# Antibody Fv mutations against a DUF86 domain-containing protein

The target was a DUF86 domain-containing protein from Cruoricaptor ignavus.

Target sequence: MKPEDEARLQHILDSADKILEIYSEVDFRKFSEDWRSQDLMIRHFEIIGEAAKHLSEELRNEYDDVEWRAVMGMRNLLIHQYFEVDVATVWNTVSWDLKPFKQKIEGILAKENKA

Starting Fv, numbered sequentially along each chain: VH: EVQLQQSGADLVKPGASVKLSCTASGFSDYIPIFHWVKQRPEQGLEWIGRIYPEQDYTKYDPKFQGKATITTDTSSNTAYLQLSSLTSEDTAVYYCASGNSFFNRPFQYWGQGTSVTVSS VL: DIQMTQSPASLSASVGETVTITCRASGNIYDTLAWYQQKQGKSPQLLVYSADNLKDGVPSRFSGSGSGTQYSLKINSLQPEDFGSYYCQHDYRLRVTFGGGTKLEIK

A model of the two together, with the target as the first chain:
Amino acid sequence: MKPEDEARLQHILDSADKILEIYSEVDFRKFSEDWRSQDLMIRHFEIIGEAAKHLSEELRNEYDDVEWRAVMGMRNLLIHQYFEVDVATVWNTVSWDLKPFKQKIEGILAKENKA
Amino acid sequence: EVQLQQSGADLVKPGASVKLSCTASGFSDYIPIFHWVKQRPEQGLEWIGRIYPEQDYTKYDPKFQGKATITTDTSSNTAYLQLSSLTSEDTAVYYCASGNSFFNRPFQYWGQGTSVTVSS
Amino acid sequence: DIQMTQSPASLSASVGETVTITCRASGNIYDTLAWYQQKQGKSPQLLVYSADNLKDGVPSRFSGSGSGTQYSLKINSLQPEDFGSYYCQHDYRLRVTFGGGTKLEIK
């Protein structure tokens, strides 16, 4: 695995962990009322999407069970709709999509480090 | 094995209301997001709205504000579409739909449709 | 509101031909586009999501393409089971809008 790809996968995990920390500290009602938590969570989704764009095509093709296009496009869905952000959508992305994605990224790092 | 099972056909009079149901099964331990879609005879598809059952949060297309009310019963994994003040323009097949992944938000799963006929 | 213009509204083609259906958005929808097939009397079925991702189990003769405001569904080597209606759909800004549909009839 290229050192650049390993670093970007680690950046993805770091941002995923920060989103999960916010998610664990509040419930949906509190999240819906707290623009700071919303912005911080969206900020880290942006970082994940940007890091995924800079992964090598070789890595993305090897681990094609990850929905890389969806991950890379997530910023557009969340940020370009910033003015009218649907807070329920942001919140549910954590439990439905981010947690499974994080597990897949952890699996990639584990497999590549054993080689 | 994911299924969206809808209630049966309805024949109703103008001015009345109708309540349609859509029950989800095969979705692990969570209640999916439900969408409702209208299709008039020989016409295209129109999105009515969606509900996030866990947050009890709804979004409607502006065209259906005041016409449609979407609710859920989380204990039975069921969403409902209530249509009020029925007219002939409400004669249609109504579909419920849901997606496999929230990122993609495609309608991967569709109910079989429920026919509503408004007759004078 | 971002409008969707789907064309053509109807199309006749022979088995074995290649056809293309197009959708144009009135503004950038950032690849939040899906294609559905609906056979007579049946529910719609997802074909393509995120503009160019083929859903599992859909024949490879179907392909999606496009970006920005212009998107296409291409069907290579039409089969008898491909006739029916086709719809594009975007969900940009979490609002769902369908195109007007294309009725594909096999000659």

All structures and binding effects described here were computed, not measured.

## Candidate 1

Heavy-chain F102->L (CDR-H3) with light-chain D31->N (CDR-L1) was predicted to be harmless, and the parent sequence was retained. F102 had rested against target T89 and T93, its backbone hydrogen-bonding to target D97, while D31 had formed a salt bridge with target R69. Leucine preserved hydrophobicity and asparagine removed a charge, but the candidate's placement was too uncertain to assign new contacts.

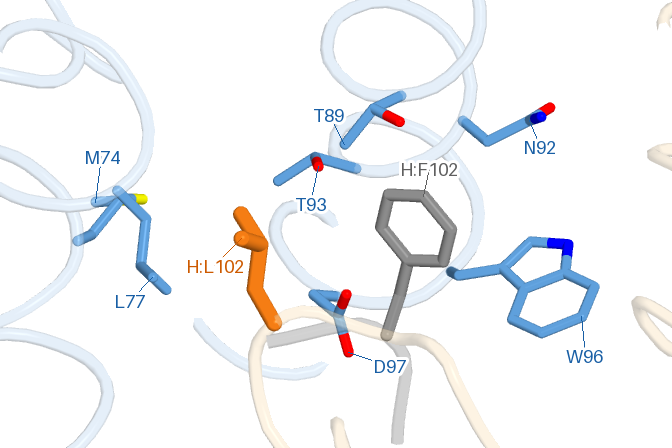
Heavy-chain F102->L overlaid on the parent pose near target T89, T93 and D97, with the old side chain gray, the new one orange and target residues blue. The close-ups each come from a single predicted structure, whose polar contacts are dashed; the text goes by what most predictions agree on, which may be fewer bonds.

## Candidate 2

The predicted effect of heavy-chain Y52->W (CDR-H2) and S101->G (CDR-H3) was negative. Y52 had contacted target A88 and hydrogen-bonded to target D86 and T89, and S101 had hydrogen-bonded to target D97. No reliable binding geometry emerged, but both mutations removed a hydroxyl, which may have left these polar groups without partners.

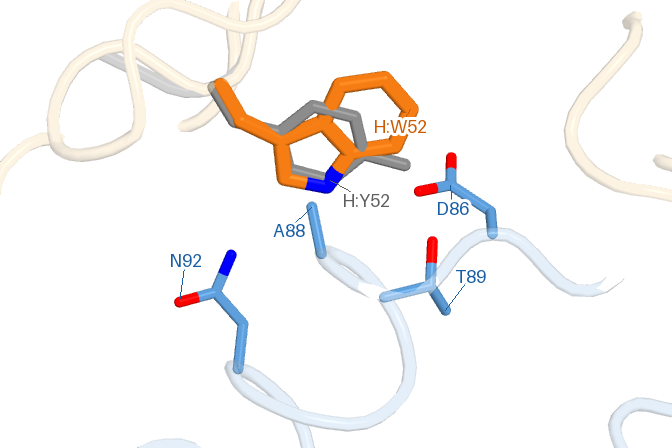
Heavy-chain Y52->W overlaid on the parent pose near target D86, A88 and T89.

## Candidate 3

Combining heavy-chain F102->L and R105->M, both in CDR-H3, gave a candidate that underperformed in silico. F102 had lain against target T89 and T93, whereas R105 had only grazed target L77. Methionine removed a positive charge from the loop, but with the new arrangement unresolved, the contacts did not explain the decline.

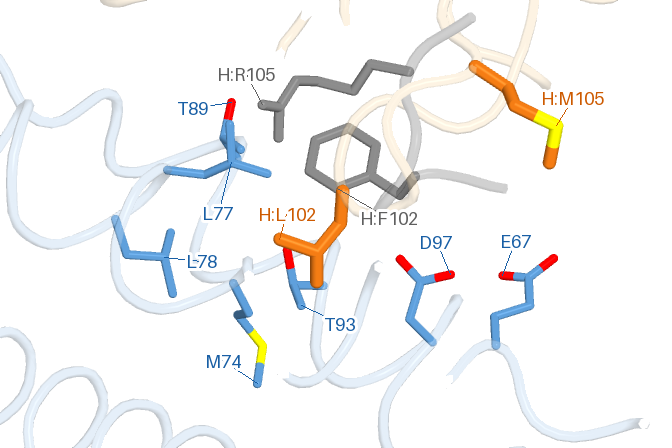
Heavy-chain F102->L and R105->M overlaid on the parent pose near target L77, T89, T93 and D97.

## Candidate 4

Heavy-chain I31->W (CDR-H1) with light-chain Y92->S (CDR-L3) was predicted to be harmful. I31 had made marginal contact with target W96, and Y92 had leaned on target Q81. The new contacts were uncertain. Serine may have offered too little surface to replace the ring, or the bulky tryptophan may have been difficult to accommodate.

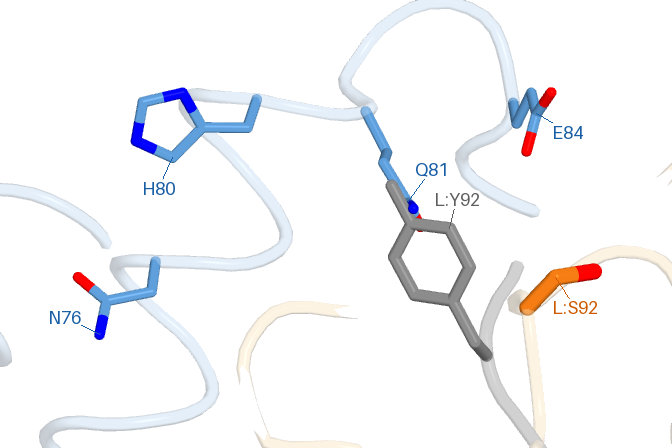
Light-chain Y92->S with target N76, H80, Q81 and E84.

## Candidate 5

For heavy-chain Q55->E (CDR-H2) and F102->I, together with light-chain T32->N (CDR-L1), the predicted effect was negative. Q55 had touched target F28 and hydrogen-bonded to target N92, F102 had covered target T89 and T93, and T32 had met target L77. Without a dependable model, plausible costs included a charge beside an aromatic ring, altered branching in CDR-H3 and a polar amide facing leucine.

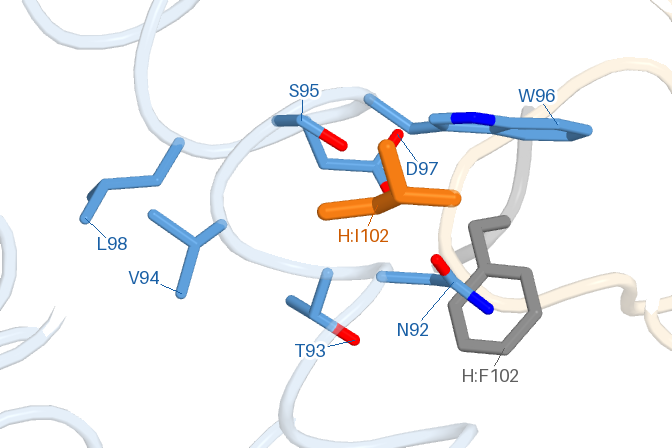
Heavy-chain F102->I overlaid on the parent pose near target T93, W96 and D97.

## Candidate 6

Heavy-chain Y30->I (CDR-H1) and R105->P, with light-chain L94->A (CDR-L3), were predicted to be harmless but did not displace the parent sequence. Y30 had contacted target W96, R105 had brushed target L77, and L94 had lain against target D86 and T89. Although the candidate could not be placed reliably, the result suggested that none of these original side chains was indispensable.

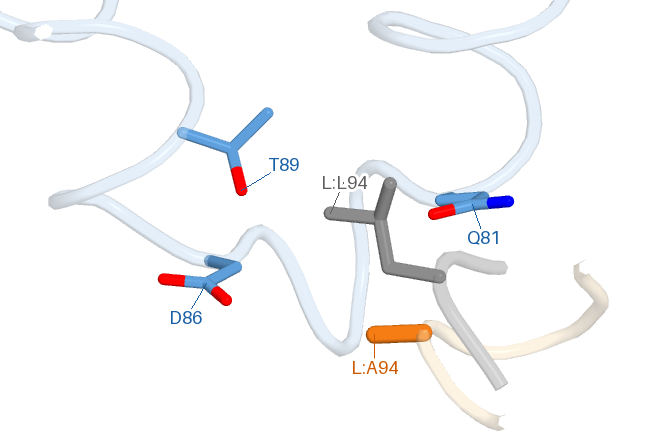
Light-chain L94->A overlaid on the parent pose near target Q81, D86 and T89.

## Candidate 7

The heavy-chain CDR-H2 pair R50->N and Y57->F underperformed in silico. R50 had formed a salt bridge with D86 in a target loop, and Y57 had rested on target D86 and A88. Phenylalanine retained the ring, whereas asparagine was shorter than arginine and uncharged. Loss of the salt bridge was therefore a plausible cause, although the mutations were not separated and the new geometry was unclear.

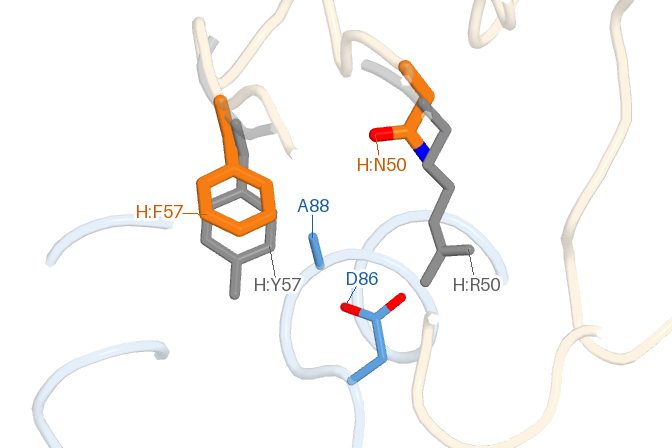
Heavy-chain R50->N and Y57->F with target D86 and A88.

## Candidate 8

With heavy-chain F102->L and F103->W (CDR-H3) and light-chain L94->I, the predicted effect was positive, and this candidate became the parent sequence. L102 kept target T89 and T93 and added target F45, M74, L78 and V90, while its backbone hydrogen bond moved from target D97 to T93. W103 retained the phenylalanine's side-chain contacts with target A70, V71, M74 and D97, and extended to target F45, T93 and F101. I94 lacked the leucine's steady contacts.

Elsewhere, heavy-chain R105 gained a salt bridge with target D97, while light-chain D31 and D52 lost theirs with target R69. Fuller coverage of the largely hydrophobic helical surface may have helped, but no mutation could be credited individually.

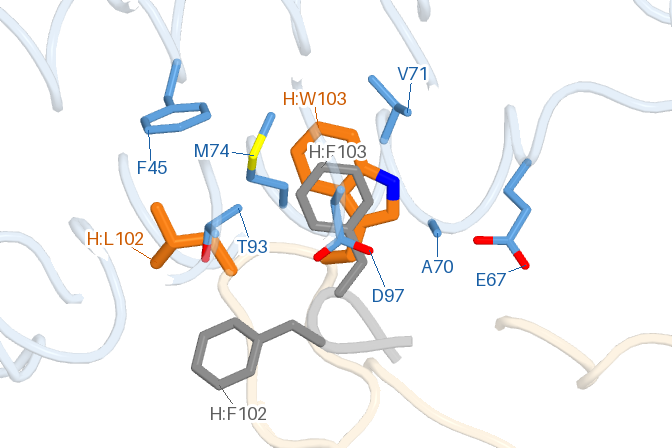
Heavy-chain F102->L and F103->W with target F45, A70, V71, M74, T93 and D97.

## Candidate 9

Heavy-chain Y57->W with light-chain Y92->H and R93->A (CDR-L3) was predicted to be harmful. Y57 had contacted target A88, Y92 had contacted target Q81, and R93 had formed a salt bridge with target E84. The new interface was poorly defined. Alanine could not maintain that charge pair, and the altered ring sizes may have added to the cost.

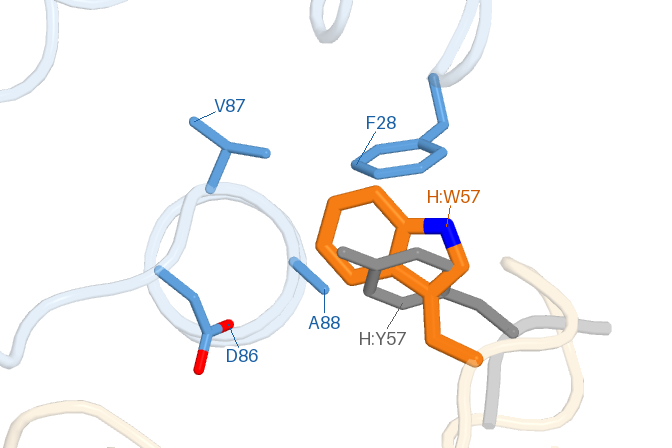
Heavy-chain Y57->W with target F28, D86, V87 and A88.

## Candidate 10

Heavy-chain S98->T (CDR-H3) with light-chain I29->Q (CDR-L1) and S50->Y (CDR-L2) had a neutral predicted effect, so the parent sequence stood. Unlike the serine it replaced, light-chain Y50 lay steadily against target G73, M74 and L77. T98 lost a faint contact with target W96, and Q29 gained one with target Q81. Heavy-chain R105 lost its salt bridge to target D97, which instead hydrogen-bonded to heavy-chain N104. Gains and losses may have cancelled.

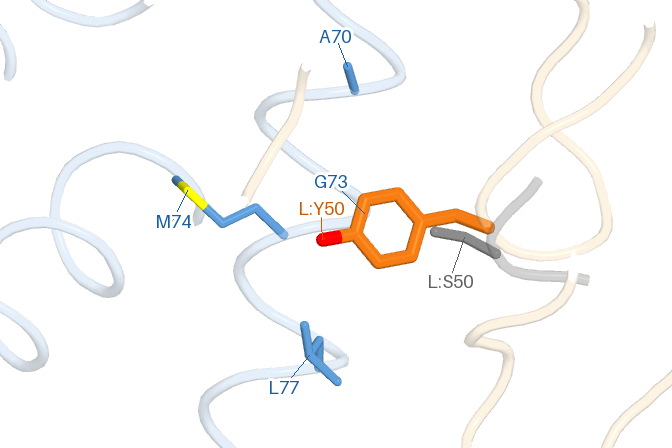
Light-chain S50->Y with target A70, G73, M74 and L77.

## Candidate 11

A candidate carrying light-chain D31->L, T32->A and I94->V underperformed in silico. D31 had only skimmed target N76, T32 had skimmed target L77 and Q81, and I94 had no persistent partner. These sparse contacts did not account for the outcome, and the new ones could not be established.

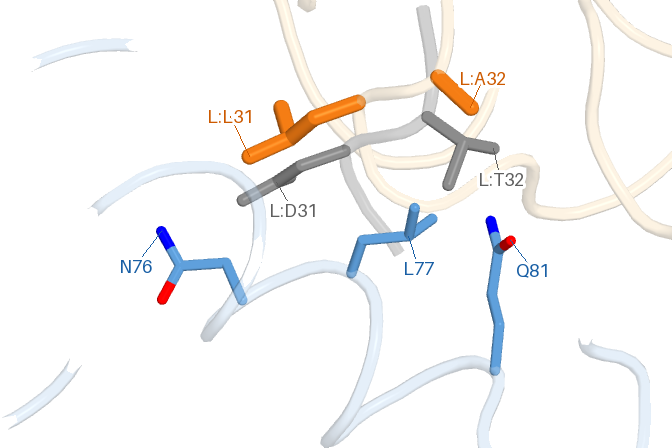
Light-chain D31->L and T32->A with target N76, L77 and Q81.

## Candidate 12

Heavy-chain Y52->R and R105->I with light-chain R93->Y had a strongly negative predicted effect. Y52 had hydrogen-bonded to target D86 and T89, R105 had formed salt bridges with target E67 and D97, and R93 had paired with target E84. No trustworthy placement was obtained. Removing charge pairs while exchanging a rigid ring for a flexible arginine may have disturbed several parts of the interface at once.

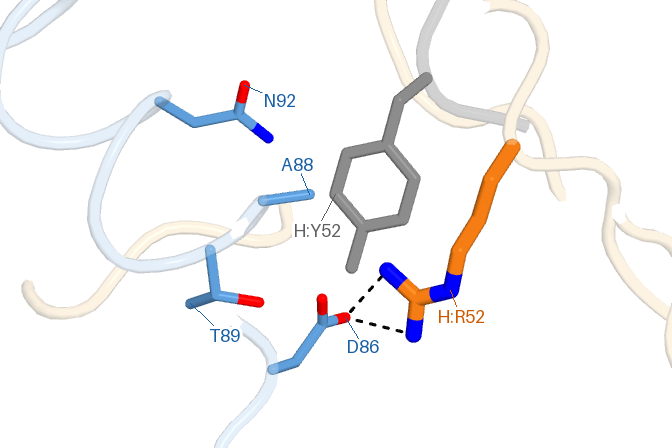
Heavy-chain Y52->R with target D86, A88, T89 and N92.

## Candidate 13

Heavy-chain K59->D (CDR-H2) and Y109->F (CDR-H3), with light-chain Y30->L (CDR-L1), were predicted to be harmful. K59 and Y109 had been at the fringe of target D86 and W96, respectively, while light-chain Y30 had lain against target H80 and Q81. The new geometry was uncertain, but aspartate may have repelled target D86, and leucine may have covered the histidine less well than tyrosine.

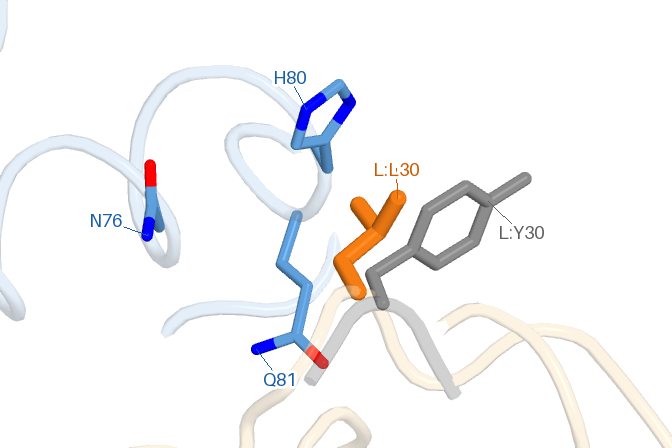
Light-chain Y30->L overlaid on the parent pose near target N76, H80 and Q81.

## Candidate 14

Heavy-chain W103->F and R105->M were together predicted to be harmless, and the parent sequence was kept. F103 held target V71, M74, T93 and D97 but no longer reached target F45, A70 or F101. M105 had no stable partner in place of the salt bridges to target E67 and D97. Neither the larger ring nor those bridges therefore appeared essential.

This sequence differed from candidate 3 only by light-chain L94->I, yet it matched an improved parent sequence. That comparison suggested a benefit from I94 that its contacts did not explain.

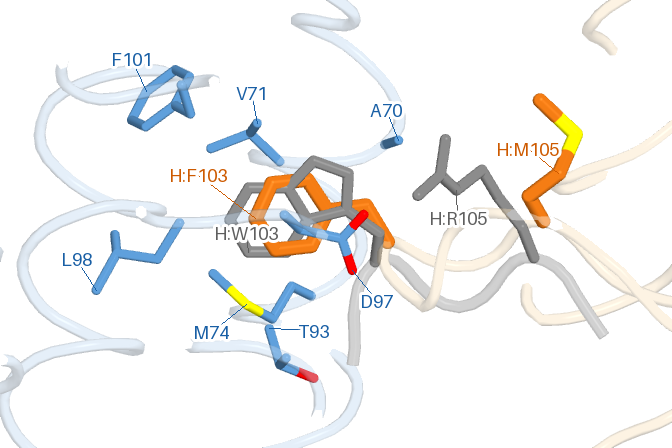
Heavy-chain W103->F and R105->M with target V71, M74, T93 and D97.

## Candidate 15

With heavy-chain Y52->L and W103->Q and light-chain R93->K, the candidate underperformed by a wide margin in silico. Its placement was unreliable, but leucine could not reproduce the Y52 side-chain hydrogen bonding near target D86 and T89. Glutamine probably suited the hydrophobic site at target F45, V71 and M74 poorly, and lysine kept the charge of R93 but perhaps not its fit to target E84.

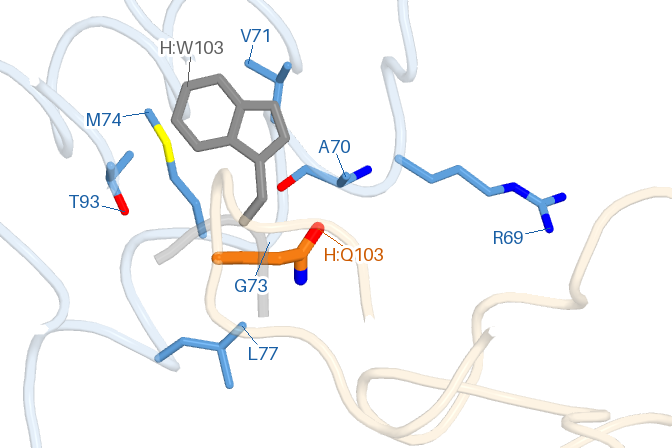
Heavy-chain W103->Q with target A70, V71, M74 and T93.

## Candidate 16

Heavy-chain Y30->M with light-chain S50->Y was predicted to be helpful, and both were carried forward. M30 preserved the tyrosine's contacts with target S95 and W96. Light-chain Y50 reached target R69 and A70, where serine had made no lasting contact, and light-chain D31 regained its salt bridge with target R69. Heavy-chain L102, however, lost target F45 and L78.

Flexible methionine may have fitted well against the tryptophan, and tyrosine can lie along an arginine side chain. Since S50->Y had sat differently in the neutral candidate 10, any benefit from it probably depended on context.

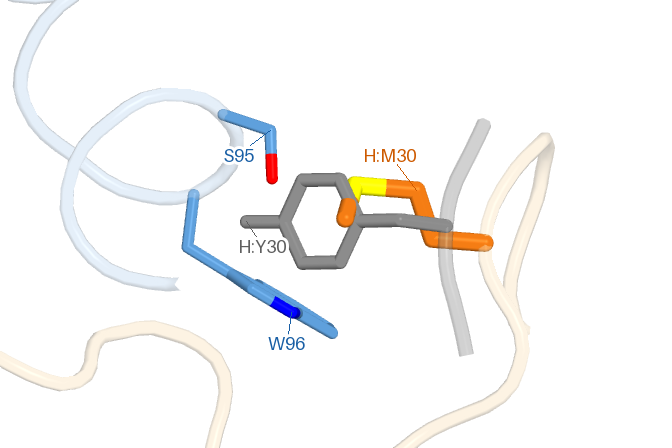
Heavy-chain Y30->M with target S95 and W96.

## Candidate 17

Heavy-chain Y57->N with light-chain D91->Y and Y92->W (both CDR-L3) outperformed the parent sequence in silico, and all were retained. N57 kept target A88 but gave up target F28 and V87. Light-chain position 91 had no steady partner before or after. Y92 had contacted target L77 and H80 and hydrogen-bonded to the target N76 backbone, whereas W92 lay against target L77, L78 and V85. The larger ring plausibly suited this aliphatic patch, consistent with the poorer candidates carrying serine or histidine, although its contribution was not isolated.

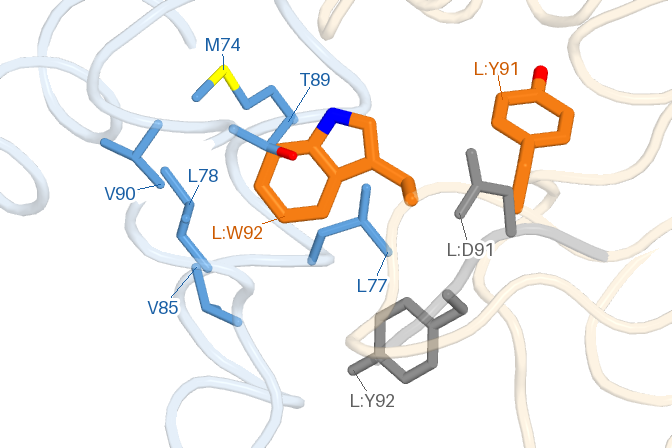
Light-chain D91->Y and Y92->W near target L77, L78 and V85, with the previous binder overlaid on the new pose.

## Final design and target preferences

Candidate 17 was the best overall and far outperformed the starting Fv in silico, with a moderately confident predicted interface. It carried heavy-chain Y30->M, Y57->N, F102->L and F103->W, and light-chain S50->Y, D91->Y, Y92->W and L94->I.

Final sequence: VH: EVQLQQSGADLVKPGASVKLSCTASGFSDMIPIFHWVKQRPEQGLEWIGRIYPEQDNTKYDPKFQGKATITTDTSSNTAYLQLSSLTSEDTAVYYCASGNSLWNRPFQYWGQGTSVTVSS VL: DIQMTQSPASLSASVGETVTITCRASGNIYDTLAWYQQKQGKSPQLLVYYADNLKDGVPSRFSGSGSGTQYSLKINSLQPEDFGSYYCQHYWRIRVTFGGGTKLEIK

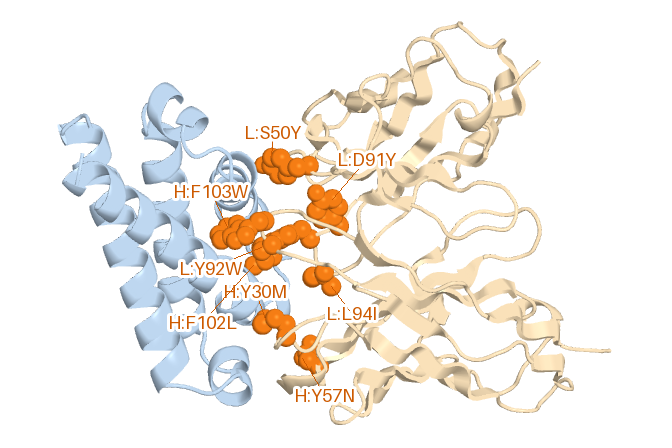
The final complex, with the target pale blue, the binder pale orange and side chains differing from the start as orange spheres.

The predictions favored hydrophobic coverage of the target helices: leucine at heavy-chain 102 against target M74, T89 and T93, and tryptophan or phenylalanine at heavy-chain 103 against target V71 and M74. Heavy-chain M30 suited target W96, and light-chain W92 suited target L77, L78 and V85. Light-chain Y30 covered target H80 and Q81, and isoleucine was preferred to leucine at light-chain 94.

Around this core, the favored design paired heavy-chain R50 with target D86, light-chain R93 with target E84, and light-chain D31 and D52 with target R69, which light-chain Y50 also contacted. Heavy-chain Y52, Q55 and S101 hydrogen-bonded to target T89, N92 and D97, respectively.

Because mutations were always combined, the cautions remained inferences. The predictions argued against replacing heavy-chain Y52 or light-chain R93, since every such candidate underperformed. They also disfavored losing heavy-chain R50, placing a polar side chain at heavy-chain 103, shrinking light-chain 92 or adding negative charge beside target D86.